Mutations in a minibinder against a bacterial ubiquitin-like domain

The starting design was a 65-residue minibinder of two helices, and it had no well-defined position on its target, a bacterial ubiquitin-like domain-containing protein. All structures, and all verdicts on whether binding rose, fell or held, came from computation rather than measurement.

Target sequence: MNQHQHDSQNKMHLTILVDGIPKEEDFVSNLKVEEVIKMLLPPGEKQNWEKYILSDRENKLDTSKSLEDNGVKENDVLSLTQKDGGGGHLDF

Starting binder sequence: SEEEKERAIARLRMKINILIRLIQEVRKNYGKLSPKEKELYKKAYQVIQSLIMFYWRKIKELEAQ

The predicted pose of the binder on its target:
């Protein structure tokens, strides 16, 4: 292995369902879930990030842990939803 | 075959588009819903989202073949 090219961005490709719409994006694997949620929200909603949860099927991710610490893998499909089960667009 | 895979993906995308359109249609009228209707919508939304996730995952499985 050539040593002077060892540092590469450790990114994973994910699909996030936002209001039911699949959005494909790359995220740094050690990025905290809190930051992922903030990145997915529109600017005016980022301060309300705590109202939301990122889930893998029925498993809610721990927002204080990174994607990789939550066990998220390359090409996983996650959903962004409001914790109270709200429907529709994020600007409800 | 590649053609069969592409047709299967197209059908799945059509199912997803129908589900997305359904969410958007109800979204337009959400403010007019009674509290009981809003609760029913929330339950239906969870089911529809799960179906979209299911169909999207199948598309990704086919693309990985």
């Amino acid at each position: 292995m050539n040593q002077h090219q060892h540092d590469s961005q450790n990114k994973m490709h994910l699909t996030i369902l936002v209001d039911g719409i699949p959005k494909e994006e790359d995220f740094v694997s050690n990025l905290k879930v809190e930051e992922v949620i903030k990145m997915l929200l529109p600017p005016g909603e980022k301060q309300n990030w705590e109202k939301y949860i990122l889930s893998d099927r029925e498993n809610k991710l721990d927002t204080s842990k990174s994607l990789e610490d939550n066990g998220v893998k390359e090409n996983d499909v996650l959903s962004l939803t409001q914790k109270d089960g709200g429907g529709g667009h994020l600007d409800f | 075959s590649e053609e069969e895979k592409e047709r299967a993906i197209a059908r799945l995308r059509m199912k997803i588009n129908i589900l997305i359109r359904l969410i958007q249609e109800v979204r337009k009228n959400y403010g007019k819903l009674s509290p009981k209707e809003k609760e029913l919508y929330k339950k239906a939304y969870q089911v529809i989202q799960s179906l979209i996730m299911f169909y999207w995952r199948k598309i990704k499985e086919l693309e990985a073949q």

Each variant was made from and compared with the working design, the best binder up to that point. Mutations always refer to the binder and came in groups, so individual effects could only be inferred.

Changing arginine 27 to glutamine, methionine 53 to phenylalanine and arginine 57 to lysine weakened predicted binding. Position 27 lay in the first helix and the others in the second. Neither this variant nor the starting design docked reliably, so contacts could not explain the loss, and the mutations were dropped.

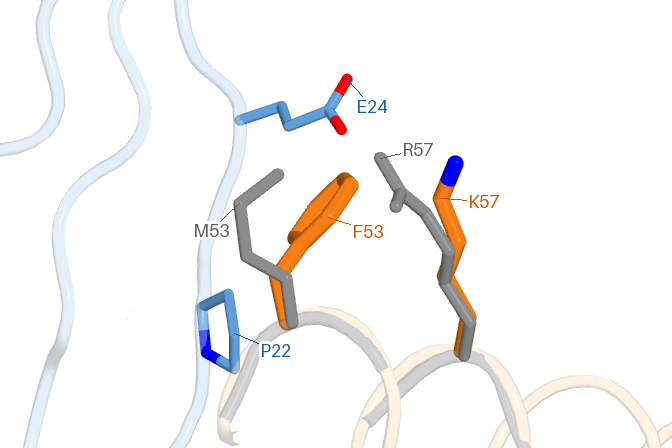
Methionine 53 to phenylalanine and arginine 57 to lysine with target Pro22 and Glu24, the old binder overlaid on the new pose, with old side chains gray, new ones orange and target residues blue. Throughout, dashed lines are the polar contacts of just the one model drawn; a bond that most other predictions lack is treated as absent in the text.

Compared with the working design, a binder carrying arginine 27 to tryptophan, tyrosine 30 to glycine and lysine 60 to asparagine showed a loss of predicted affinity. It too lacked a settled position. The changes removed positive charge and put a flexible glycine in the first helix, but no contacts tied either to the result.

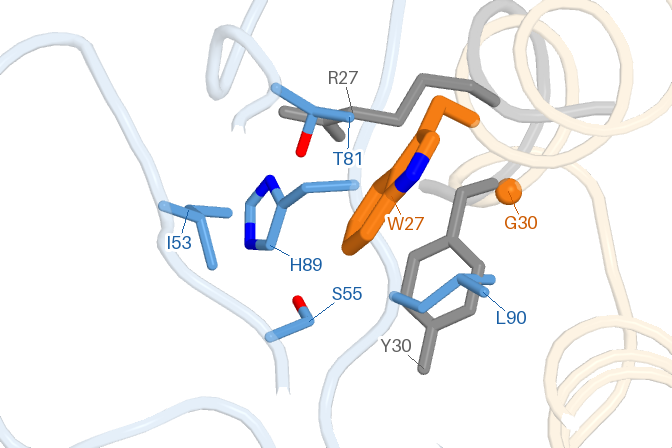
Arginine 27 to tryptophan and tyrosine 30 to glycine with target Ile53, His89 and Leu90, the old binder overlaid on the new pose.

After arginine 27 to lysine, tyrosine 45 to tryptophan and phenylalanine 54 to aspartate, modelled binding improved. A defined interface appeared. Binder Lys27 formed a salt bridge with target Asp19, lay against His89 and hydrogen-bonded to the Leu90 backbone. In the second helix, Trp45 spread over target Asp19, Gly88 and His89 and hydrogen-bonded to the Gly88 backbone, which glycine leaves accessible. Binder Asp54 paired with target Arg57, as phenylalanine could not. Complementary charges and a broad ring plausibly anchored the binder together, and this became the working design.

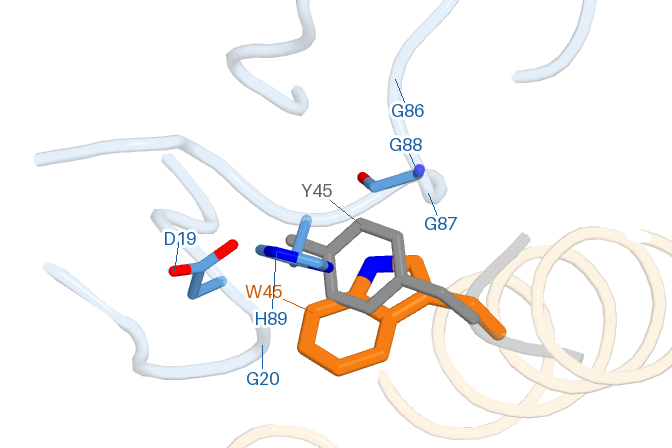
Tyrosine 45 to tryptophan with target Asp19, Gly87, Gly88 and His89.

The predicted outcome for tyrosine 41 to histidine, isoleucine 52 to valine and arginine 57 to alanine was a wash. Binder Tyr41 had rested on target Gly87 and His89 and hydrogen-bonded to the latter, whereas histidine only grazed Gly87. The smaller Val52 kept target Leu17 but lost Gly20. Alanine gave up binder Arg57's salt bridge to target Asp56 and its hold on Val77, but also ended a close approach to the like-charged target Arg57. That relief, and new contacts from binder Trp56 to target Thr15 and Glu24, may have offset the losses. The working design stayed as it was.

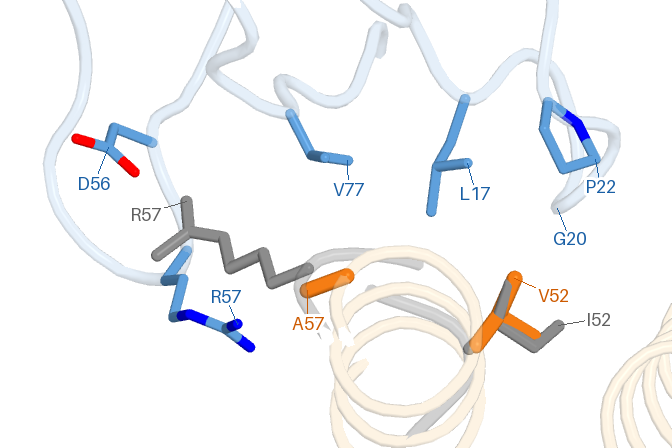
Arginine 57 to alanine and isoleucine 52 to valine with target Leu17, Gly20, Asp56, Arg57 and Val77.

With isoleucine 23 to serine, tryptophan 45 to tyrosine and aspartate 54 to glutamate, the binder was expected to bind much as before. Its Ile23 had only brushed target Asp19, so serine had little to lose. Tyr45 traded the tryptophan's contacts for a hydrogen bond to target Asp19 and packing on Phe92, while Glu54 preserved the bridge to target Arg57. Binder Lys27 let go of target His89 and Leu90, but new packing arose on Leu17 and Pro22. These exchanges seemed to balance, and the variant was not adopted.

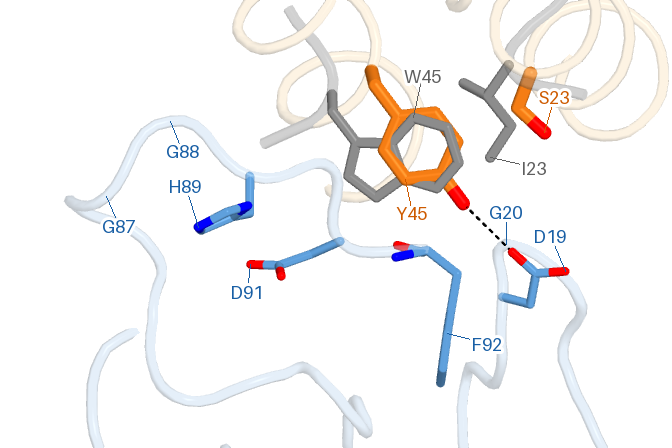
Tryptophan 45 to tyrosine and isoleucine 23 to serine with target Asp19, Gly88, His89 and Phe92.

For glutamine 24 to asparagine, lysine 27 to tyrosine and lysine 60 to serine, the computed result was far weaker binding. The variant could no longer be placed with confidence. Binder Gln24 had hydrogen-bonded to the backbone of target Asp19, and Lys27 and Lys60 had paired with target Asp19 and Glu24. Asparagine has less reach and neither lysine replacement is charged, so losing both salt bridges was a likely cause.

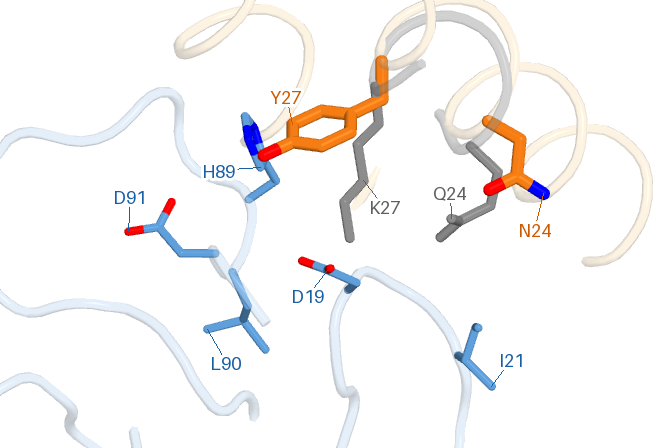
Lysine 27 to tyrosine and glutamine 24 to asparagine with target Asp19, His89 and Leu90, the variant overlaid on the earlier pose.

Mutating glutamate 25 to tyrosine, tryptophan 45 to lysine and aspartate 54 to valine greatly weakened predicted binding. No dependable pose remained. Binder Glu25 had made no lasting contact, which pointed to the other positions. Lysine offered no flat ring for target Gly88 and His89, and valine no charge for target Arg57.

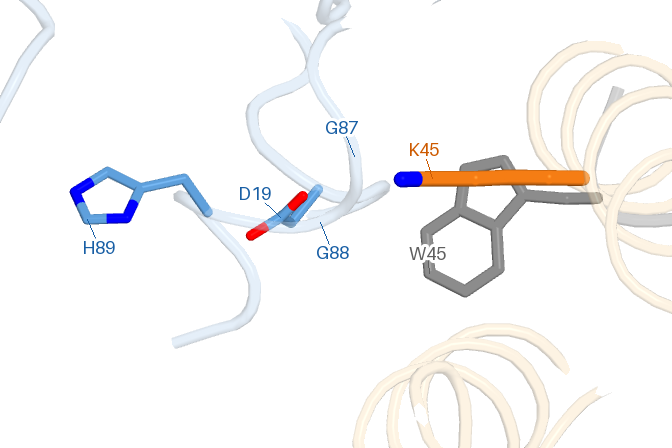
Tryptophan 45 to lysine with target Asp19, Gly87, Gly88 and His89.

Against the working design, the variant with lysine 27 to glutamine, tyrosine 41 to phenylalanine and methionine 53 to glutamine showed a large loss of modelled affinity. Its docking was uncertain. Binder Met53 had nestled among target Leu17, Arg57, Val77, Leu78 and Ser79, a largely hydrophobic patch that probably suited a polar amide poorly. Also gone were the charge facing target Asp19 and the hydroxyl available to His89.

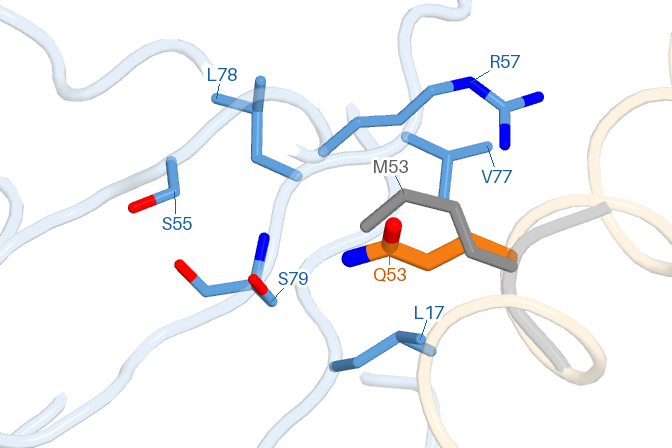
Methionine 53 to glutamine with target Leu17, Arg57, Val77 and Leu78, the variant overlaid on the earlier pose.

Following isoleucine 20 to alanine, glutamine 49 to leucine and methionine 53 to phenylalanine, predicted binding improved. Binder Phe53 took over the patch at target Leu17, Arg57, Val77 and Leu78, reaching Asp56 in place of Ser79. Leu49 packed against target Asp19, where glutamine had only skimmed nearby residues. Firmer nonpolar packing apparently outweighed the loss of binder Ile20's contacts with target Gly20 and Ile21, and of binder Arg57's with Val77. Phe53 had not rescued the first variant, so any benefit probably depended on its neighbors. This became the working design.

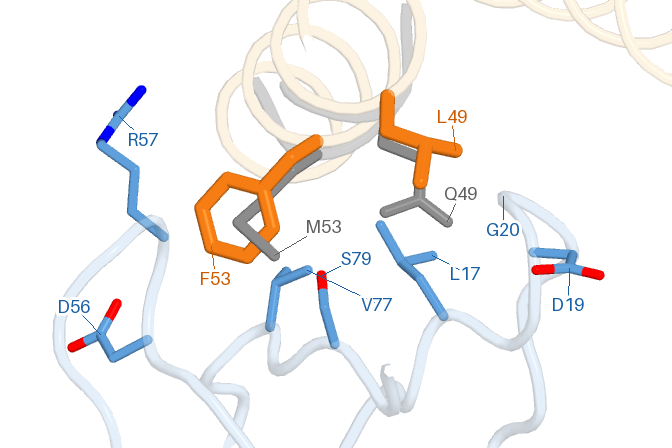
Methionine 53 to phenylalanine and glutamine 49 to leucine with target Leu17, Asp19, Arg57 and Val77.

The computed outcome for lysine 27 to tyrosine, isoleucine 52 to glycine and arginine 57 to leucine was a heavy loss. The binder had no clear placement. Tyrosine again removed the charge facing target Asp19, while glycine removed the side chain resting on target Gly20 and may have loosened the helix. Leucine could not pair with target Asp56, although that bridge had seemed dispensable with alanine.

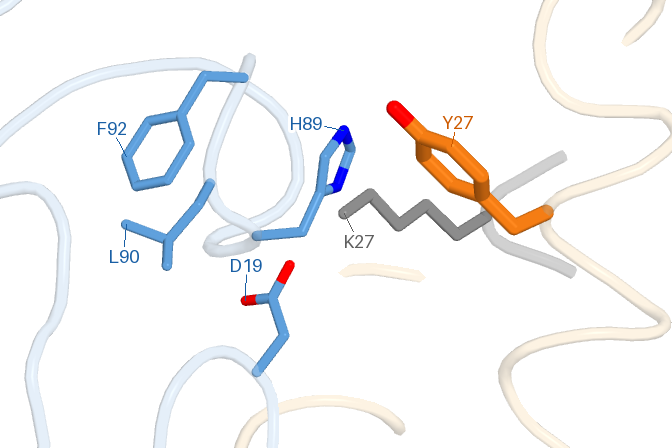
Lysine 27 to tyrosine with target Asp19, His89, Leu90 and Phe92, the variant overlaid on the earlier pose.

With tyrosine 41 to phenylalanine, leucine 49 to isoleucine and arginine 57 to tyrosine, the binder was predicted to bind far less avidly. It docked in a shifted position. Its Phe41 left target Gly87 and His89 for Phe92, and Ile49 left Asp19 and only grazed Leu17 and Gly20. Tyr57 packed on target Val77 and hydrogen-bonded to its backbone, replacing the bridge to Asp56. Binder Tyr30 also moved from target Gly87 and His89 to Leu90, and Lys27 lost its bond to the Leu90 backbone. The new contacts apparently did not repay the disturbed grip around His89.

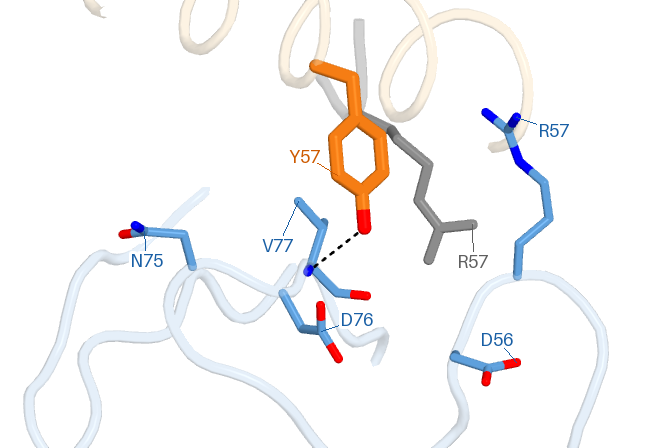
Arginine 57 to tyrosine with target Asp56, Arg57 and Val77.

Much weaker binding was computed for tyrosine 30 to phenylalanine, phenylalanine 53 to leucine and lysine 60 to phenylalanine. The pose became indeterminate. Binder Tyr30 had lain against target Gly87 and His89, and Lys60 had touched target Thr15 while bridging to Glu24. That bridge was now impossible, and the shorter, branched leucine may have filled the patch at target Leu17 and Val77 less well.

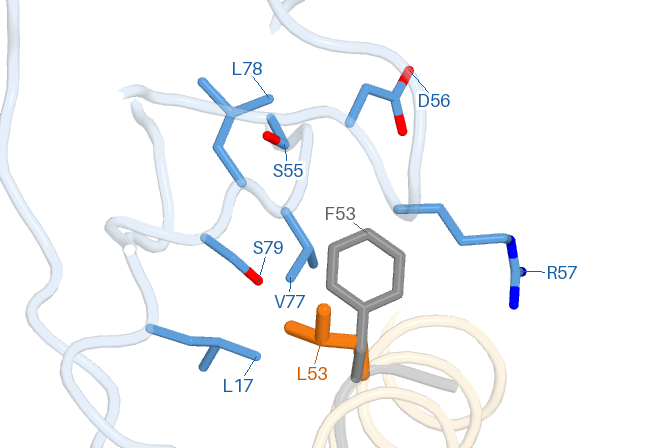
Phenylalanine 53 to leucine with target Leu17, Arg57, Val77 and Leu78, the variant overlaid on the earlier pose.

Changing tyrosine 30 to phenylalanine, tyrosine 41 to phenylalanine and lysine 60 to tyrosine sharply weakened modelled binding. Even with Phe53 retained, the binder found no reliable position. Both rings beside target His89 had lost their hydroxyls and position 60 could not form a salt bridge with target Glu24, suggesting that aromatic bulk was no substitute for these polar groups.

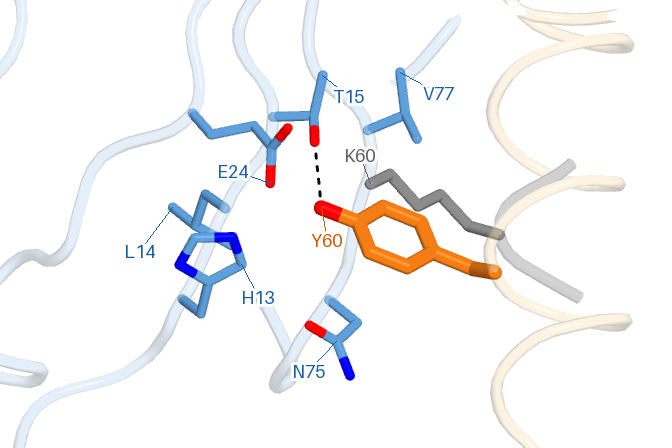
Lysine 60 to tyrosine with target His13, Thr15 and Glu24.

Relative to the working design, a binder with lysine 42 to glutamate, tryptophan 45 to phenylalanine and aspartate 54 to alanine showed a steep loss of predicted affinity. It did not dock convincingly. Its Lys42 had rested on target Gly87, and was now reversed in charge. Phenylalanine, unlike tryptophan or tyrosine, had no side-chain hydrogen bond to offer, and alanine could not pair with target Arg57. Any of these could have contributed.

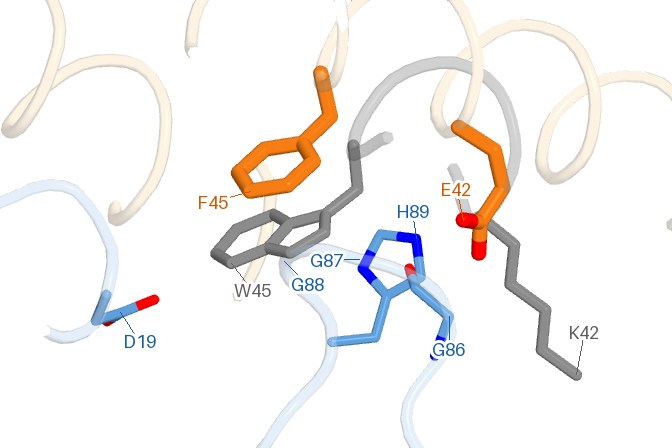
Tryptophan 45 to phenylalanine and lysine 42 to glutamate with target Asp19, Gly87, Gly88 and His89.

After glutamate 2 to aspartate, lysine 15 to leucine and isoleucine 16 to serine, predicted binding improved greatly. None of these first-helix positions held a steady contact before or after, so direct interactions did not explain the gain. Elsewhere, binder Gln24 regained its hydrogen bond to the target Asp19 backbone, Lys42 reached target Gly86, and Ile52 packed on target Leu17. A subtle change in how the helices sat was one possible cause. This became the working design.

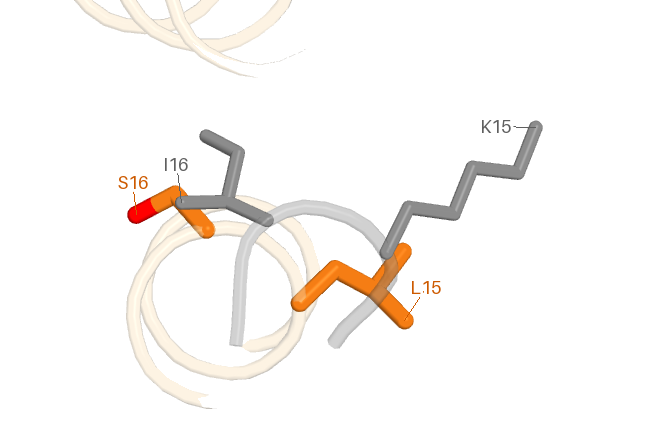
Isoleucine 16 to serine and lysine 15 to leucine, with no target residue close enough to draw.

For lysine 27 to alanine, phenylalanine 53 to serine and lysine 60 to aspartate, the modelled outcome was a large loss. The defined interface vanished. Binder Lys27 had engaged target Asp19, His89 and the backbones of Leu90 and Phe92, which alanine could not do. Serine was small and polar for the patch at target Leu17 and Val77, and aspartate probably turned attraction to target Glu24 into repulsion.

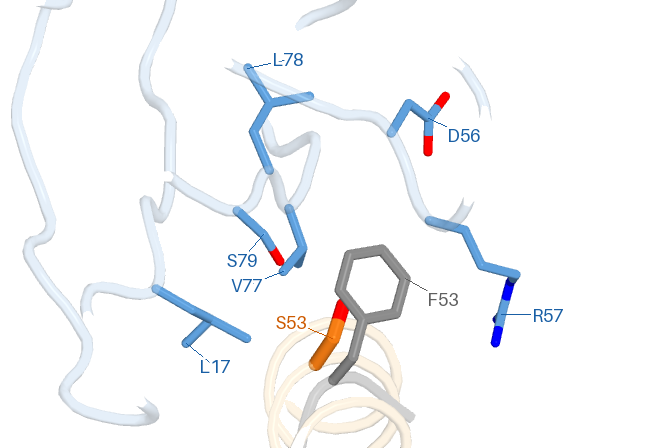
Phenylalanine 53 to serine with target Leu17, Arg57, Val77 and Leu78, the variant overlaid on the earlier pose.

With tyrosine 41 to phenylalanine, phenylalanine 53 to tyrosine and arginine 57 to proline, the binder was expected to bind much less avidly. No trustworthy pose emerged. Binder Phe41 could not hydrogen-bond to target His89, and Tyr53 brought a hydroxyl to a mostly nonpolar patch. Binder Arg57 had by then offered only a like-charge approach to target Arg57, but proline probably disrupted the second helix.

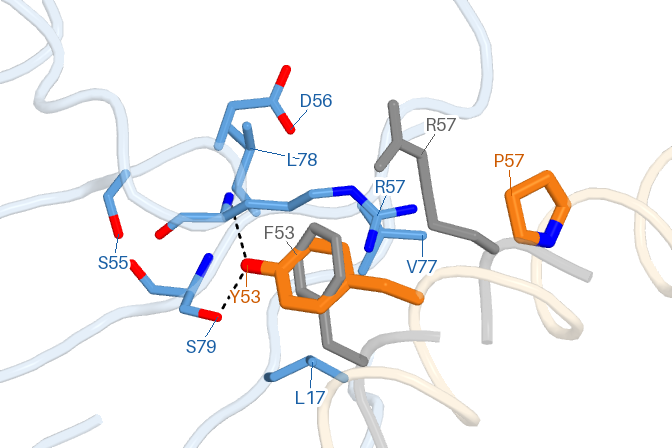
Phenylalanine 53 to tyrosine and arginine 57 to proline with target Leu17, Asp56, Arg57 and Val77.

The best design overall carried Asp2, Leu15, Ser16, Ala20, Lys27, Trp45, Leu49, Phe53 and Asp54. It had a confidently modelled interface and far better predicted binding than the start.

Final binder sequence: SDEEKERAIARLRMLSNILARLIQEVKKNYGKLSPKEKELYKKAWQVILSLIFDYWRKIKELEAQ

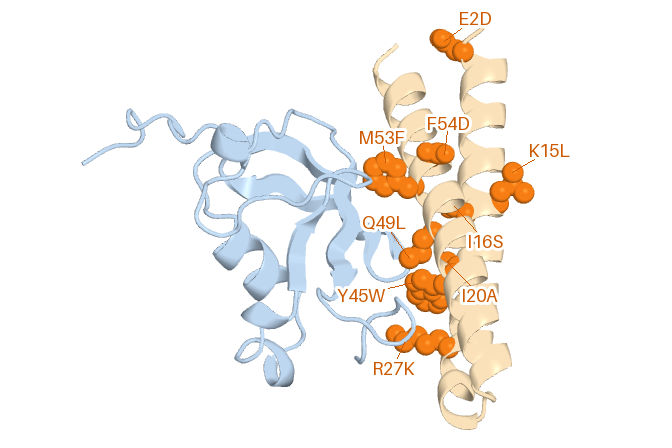
The whole final complex, with the target pale blue, the binder pale orange and side chains that differ from the start as orange spheres.

The predictions favored a hydrophobic center bordered by matched charges. Binder Ile52, Phe53 and Trp56 covered the strand surface around target Leu17, with Phe53 and Trp56 also on Val77, while Leu49 lay against Asp19. Position 53 did best with phenylalanine and accommodated methionine. The favored charges were lysine at 27 for target Asp19, an acid at 54 for target Arg57, and lysine at 60, joined by Arg13, for target Glu24. Binder Gln24 added a bond to the Asp19 backbone. Along the target's loop from Gly86 to Phe92, the predictions favored Lys42 and rings able to hydrogen-bond: tyrosine at 30, tyrosine or possibly histidine at 41, and tryptophan or possibly tyrosine at 45.

The changes to avoid, though none was tested alone, were removing the charges at 27, 54 or 60, placing phenylalanine at 30, 41 or 45, using leucine or a polar residue at 53, and putting glycine or proline into the contacting helices. Binder positions 23 and 57 appeared to tolerate serine and alanine respectively, and first-helix positions that made no contact were also worth varying.